# Side-chain swaps in a nanobody against a Spo0E family protein

The nanobody covered a largely helical surface of an aspartyl-phosphate phosphatase Spo0E family protein from Cyanophyceae, comprising a hydrophobic patch, several glutamines and an arginine-bearing stretch. All structures and binding changes described here were predicted by computation, not observed experimentally.

Target sequence: MMRICEIVQQTLKTGYLSIESENQLRLLLQTTKYQLEDLKAFMQLQQSAMTGAVIQESRELRHCVKH

Starting nanobody: QVQLQESGGGLVQAGGSLRLSCAASGRTSSLLYIGWYRQAPGKEREFVATIISNGPIYYADSVKGRFTISRDNAKNTVYLQMNSLKPEDTAVYYCAAIPLSSPGLIIDIDGEYGYWGQGTQVTVSS

The two are predicted to dock like this:
Amino acid sequence: MMRICEIVQQTLKTGYLSIESENQLRLLLQTTKYQLEDLKAFMQLQQSAMTGAVIQESRELRHCVKH
Amino acid sequence: QVQLQESGGGLVQAGGSLRLSCAASGRTSSLLYIGWYRQAPGKEREFVATIISNGPIYYADSVKGRFTISRDNAKNTVYLQMNSLKPEDTAVYYCAAIPLSSPGLIIDIDGEYGYWGQGTQVTVSS
Repeated sequence: MMRICEIVQQTLKTGYLSIESENQLRLLLQTTKYQLEDLKAFMQLQQSAMTGAVIQESRELRHCVKH
Repeated sequence: QVQLQESGGGLVQAGGSLRLSCAASGRTSSLLYIGWYRQAPGKEREFVATIISNGPIYYADSVKGRFTISRDNAKNTVYLQMNSLKPEDTAVYYCAAIPLSSPGLIIDIDGEYGYWGQGTQVTVSS
């Protein structure tokens, strides 16, 4: 399993957060084994998604299904 | 469902302190994370501090060493102790949380995933 920081780096590079990556992150955030670097990376991803610099697959699919 | 209510904002002189509270109500037993964001006029909402579900705490670089986030589980309340305040800290401060059961991981501005409070104004005068 990739580390949180690695998943974030890949996501920021592509600008796209896949459902698969989001599910991996959800699992990893529930552990106590991640480091400060991983927390920093996750919060950077949160900020980028909030500003629209990263597109979330899960949100795009919800908008499509809703209408 | 979760409702978040911020309080403790106000006007304070530079160098002063304020303590913000975020009271959570509803089904609050299993949060993935909870934390503070802030938004100054004309700027994007930015991260301030967070507590992750299994305990780790992270701060934005701009507030590290000056702000302290803490949690009182008995009161379902999260606090942000803000010391050594600067005019640059002037903003509306928002509490935000995502439950473990959320279908999304990322809190969005529209509140599609997770929950936001209404915000509390902090004004730091020089």

Residues were numbered sequentially along each chain, not by an antibody scheme. Each candidate was compared with the parent sequence, the best design up to that point.

## I to V at position 52

Swapping I for V at position 52, in CDR2, decreased predicted affinity. I52 had rested against target L39. The shorter valine may have reached it less well, although the candidate could not be placed reliably.

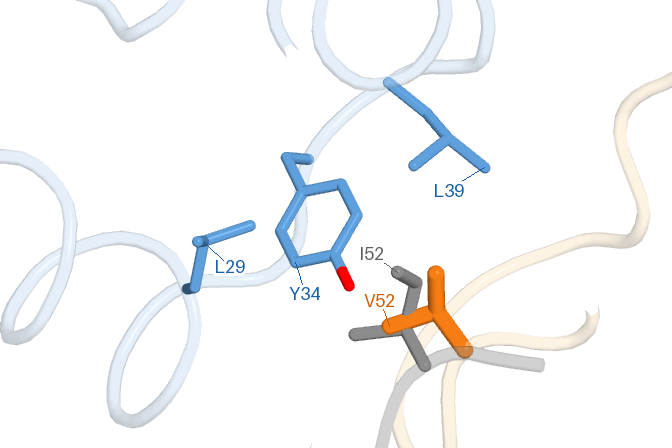
I to V at position 52 near target L29, Y34 and L39, with the old side chain gray, the new one orange and target residues blue. Only one of the repeated predictions is pictured each time, with dashes for its possible hydrogen bonds; the text counts only contacts that most of the models share.

## Y to R at position 58 and P to L at position 103

This candidate was predicted to bind much more weakly. Binder Y58 had covered target L36, L39, K40 and M43, whereas P103, in CDR3, only grazed R26 and R62. Losing the aromatic ring was a plausible cause, but no dependable binding geometry emerged and neither swap was isolated.

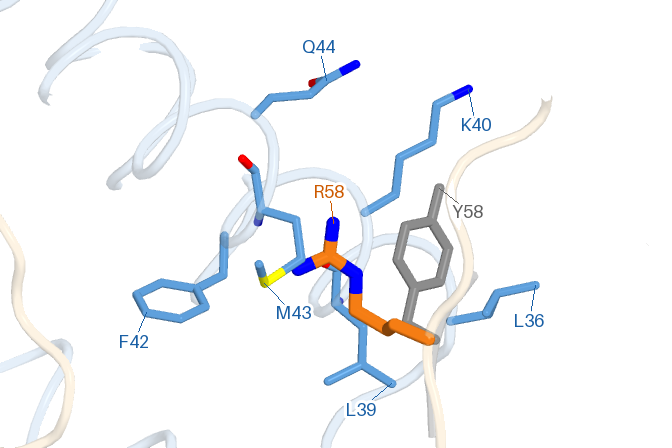
Y to R at position 58, overlaid on the parent's pose, near target L36, L39, K40 and M43.

## G to R at position 104

Arginine here left predicted affinity about the same. Glycine had skimmed target E22 and R26, while arginine lay against S58 and R59. Repulsion from target R59 and R62, along with polar contacts lost by binder E112 and Y113, may have offset the added packing.

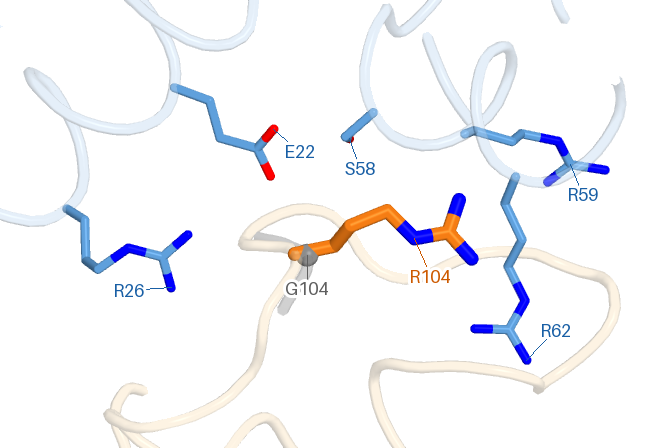
G to R at position 104 near target S58, R59 and R62.

## D to K at position 108

Reversing this charge made little difference to predicted affinity. The salt bridge to target R59 gave way to a like-charge approach, but lysine kept packing there and hydrogen-bonded to the target A49 backbone, perhaps in compensation.

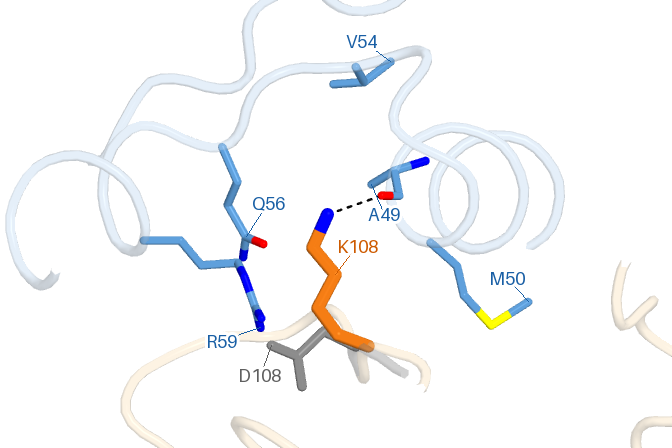
D to K at position 108 near target A49 and R59.

## I to F at position 52

With phenylalanine, the nanobody was predicted to bind more tightly. Where isoleucine had packed only against target L39, the ring also reached L29, F42 and M43, apparently filling the hydrophobic patch better. This candidate replaced the starting design as the parent sequence.

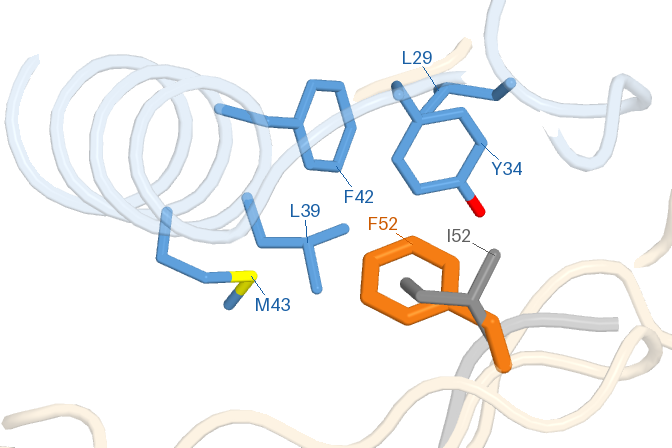
I to F at position 52 near target L29, L39, F42 and M43.

## P to S at position 103

Predicted affinity was essentially unchanged by this swap. A backbone hydrogen bond to target R26 disappeared, leaving serine only marginally in contact with E22 and R26. That bond seemed to contribute little.

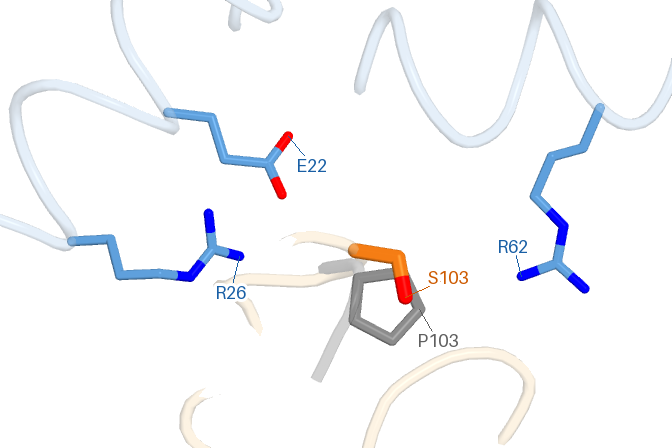
P to S at position 103 near target E22, R26 and R62.

## T to D at position 50 and L to G at position 105

Together, these swaps sharply decreased predicted affinity. Binder T50 had touched target M43, and binder L105 had nestled among target E22, L25, R26, L29 and F42. Either a charge beside methionine or removal of the leucine side chain could have been responsible, and the modelled complex was too uncertain to tell.

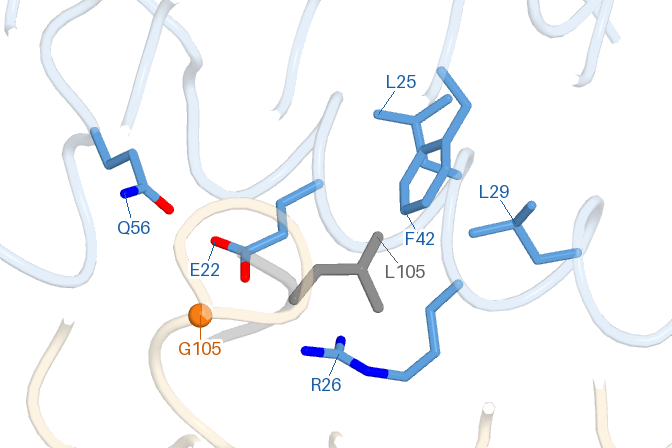
L to G at position 105 near target L25, L29 and F42.

## F to I at position 52 and S to T at position 102

This pair was predicted to bind more weakly. Isoleucine gave up most of the ring's packing against target L29, L39, F42 and M43, while threonine preserved the backbone hydrogen bond to target R26. Given the earlier single swap, position 52 was the likelier cause.

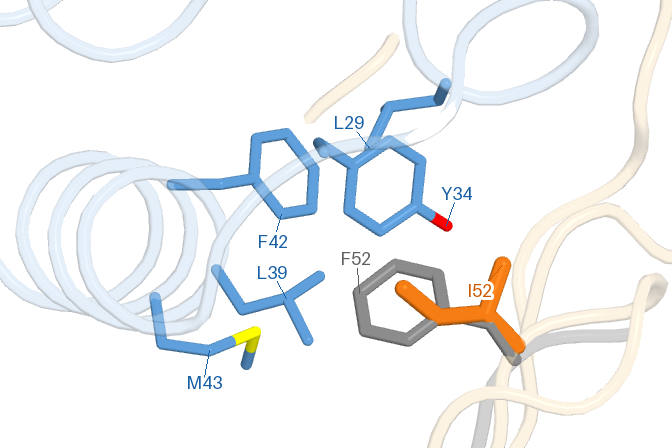
F to I at position 52 near target L29, L39, F42 and M43.

## N to T at position 54 and G to Y at position 104

Predicted affinity increased, and both swaps entered the parent sequence. Threonine kept a hydrogen bond to target Y34 and traded one to the L29 backbone for packing against Q30. Tyrosine met target S58, adding contact without the charge that arginine had brought. This comparison alone could not apportion the gain.

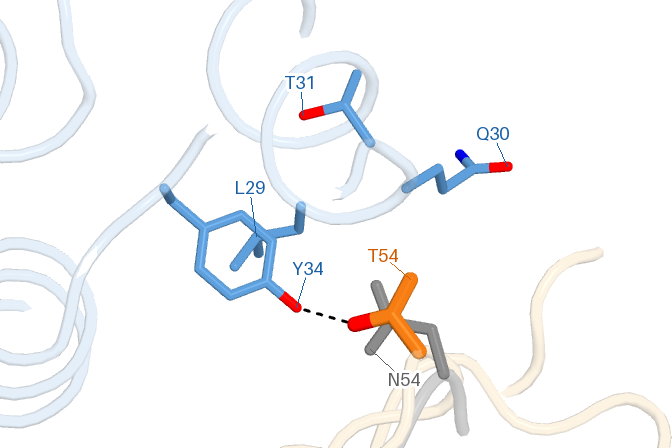
N to T at position 54 near target L29, Q30 and Y34.

## P to Y at position 56

This candidate was predicted to bind about as tightly as the parent sequence. Tyrosine retained proline's contact with target Y34 and added L39, but the extra packing brought no evident benefit and the swap was not kept.

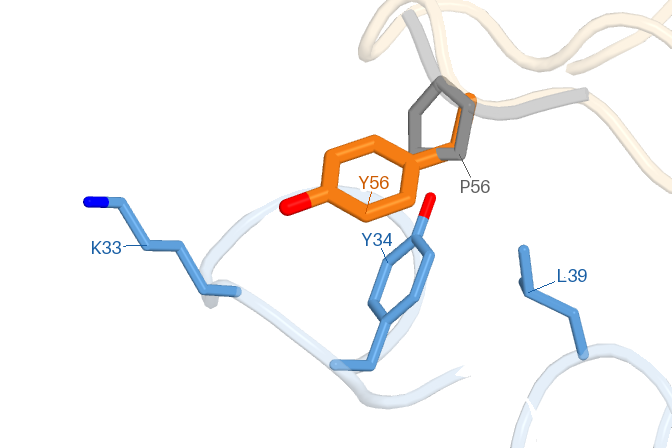
P to Y at position 56 near target K33, Y34 and L39.

## Y to D at position 113

Aspartate at this CDR3 position increased predicted affinity and was carried forward. Tyrosine had leaned on target R62, whereas aspartate formed a salt bridge with target R59. A carboxylate probably suited this basic stretch better than a ring.

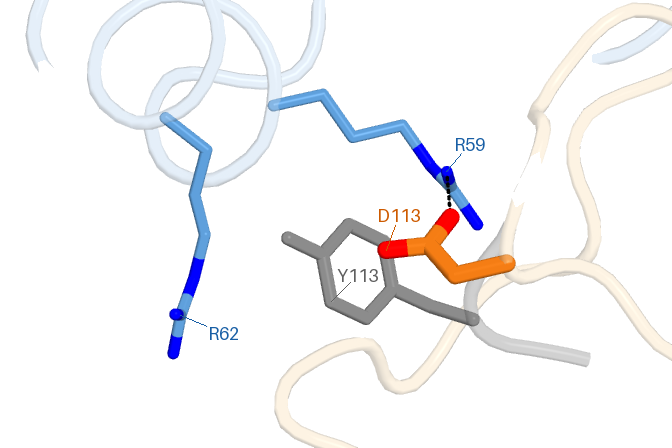
Y to D at position 113 near target R59 and R62.

## Y to D at position 58

Aspartate at this CDR2 position greatly decreased predicted affinity. It formed a salt bridge with target K40 and still touched L39, but lost L36 and M43, while binder K64 came near the like charge of K40. An ion pair apparently could not replace tyrosine's broad packing.

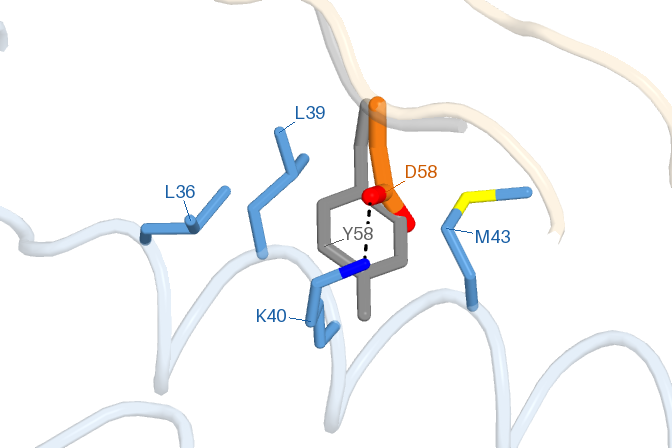
Y to D at position 58 near target L36, L39, K40 and M43.

## Y to P at position 104 and E to T at position 112

With both swaps, the nanobody was predicted to bind far more weakly. In the parent sequence, Y104 had covered target S58, R59 and R62. Proline reached Q56 and R62 instead, and binder I106 lost target F42 and Q56. Neither residue at position 112 made a consistent contact, so losing the aromatic ring or distorting the loop seemed likelier explanations, though neither swap was tested alone.

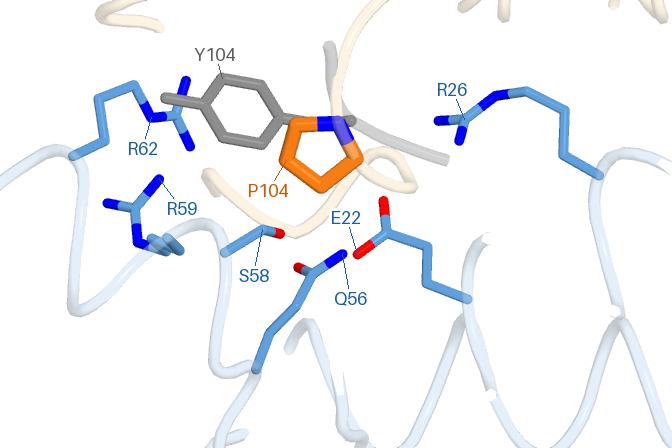
Y to P at position 104 near target Q56, S58, R59 and R62.

## F to W at position 52

Predicted affinity decreased steeply with tryptophan. Both rings contacted target L29, L39 and F42, and the only loss was between binder L32 and target Q30, so the contacts did not explain so large an effect. Tryptophan may have been too bulky.

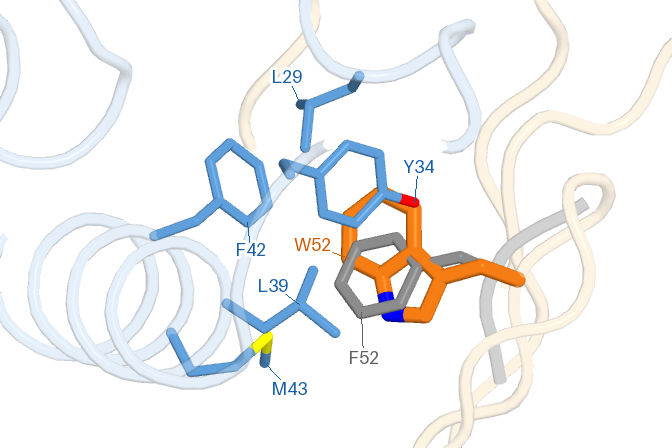
F to W at position 52 near target L29, L39 and F42.

## L to E at position 105

The glutamate candidate was predicted to bind much more weakly. It retained neither leucine's packing around target L25, L29 and F42 nor the backbone hydrogen bond to E22, and the nanobody shifted on the target. A carboxylate was probably unwelcome in a hydrophobic site beside an acidic residue.

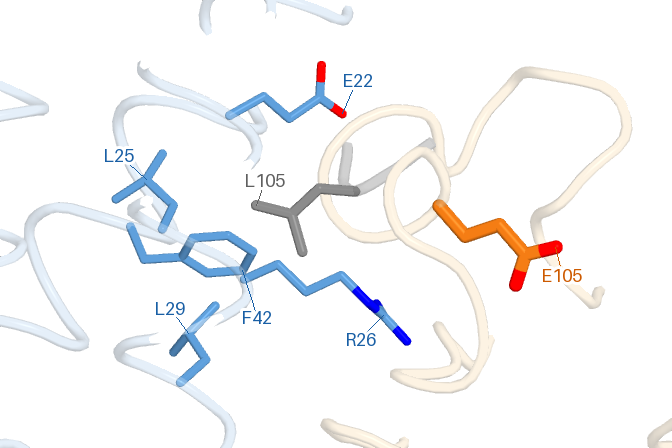
L to E at position 105 near target E22, L25, L29 and F42.

## T to N at position 54

Restoring asparagine left predicted affinity about level, and the parent sequence kept threonine. Both residues hydrogen-bonded to target Y34, and asparagine exchanged the Q30 contact for bonds to the target backbone at L29 and T31. This suggested that binder Y104 had supplied most of the earlier paired gain.

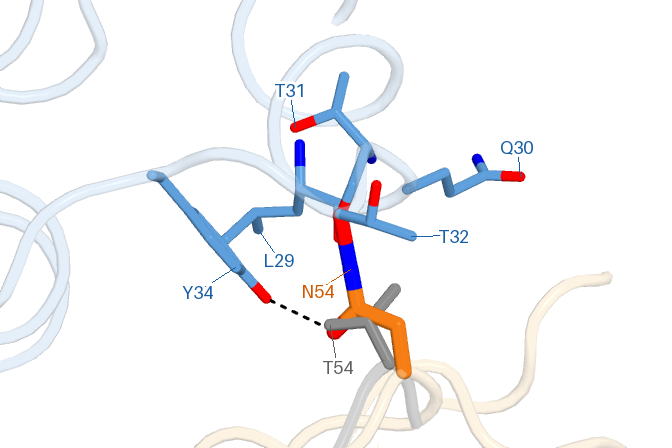
T to N at position 54 near target L29, Q30, T31 and Y34.

## The resulting design and the target's preferences

The best design combined I to F at position 52, N to T at position 54, G to Y at position 104 and Y to D at position 113. It was predicted to bind far more tightly than the starting nanobody, with a confidently modelled interface.

Final nanobody: QVQLQESGGGLVQAGGSLRLSCAASGRTSSLLYIGWYRQAPGKEREFVATIFSTGPIYYADSVKGRFTISRDNAKNTVYLQMNSLKPEDTAVYYCAAIPLSSPYLIIDIDGEDGYWGQGTQVTVSS

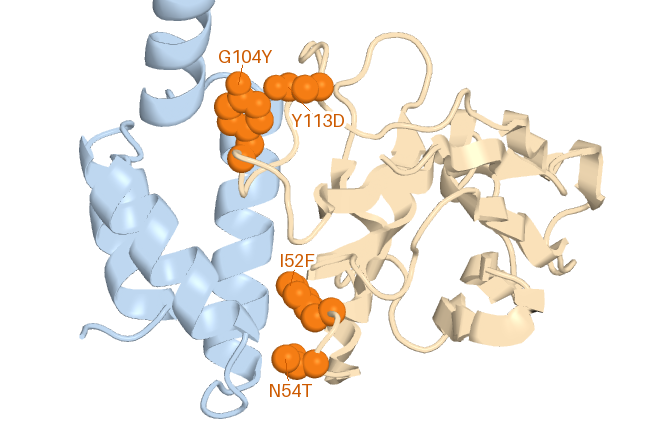
The final complex, with the target pale blue, the binder pale orange and side chains that differ from the start as orange spheres.

The predictions favored nonpolar packing from three binder positions: phenylalanine at 52 against target L29, L39 and F42, tyrosine at 58 across L36, L39, K40 and M43, and leucine at 105 against L25, L29 and F42. Near target R59 and R62, they favored aspartate at binder position 113 and probably tyrosine at 104. Binder positions 54, 56, 103 and 108 tolerated the single swaps tried.

The changes to avoid, by these predictions, were charges at binder positions 58 and 105, and either smaller aliphatic residues or tryptophan at 52. Aspartate at 50, proline at 104 and glycine at 105 were also suspect, although each appeared only in a paired swap.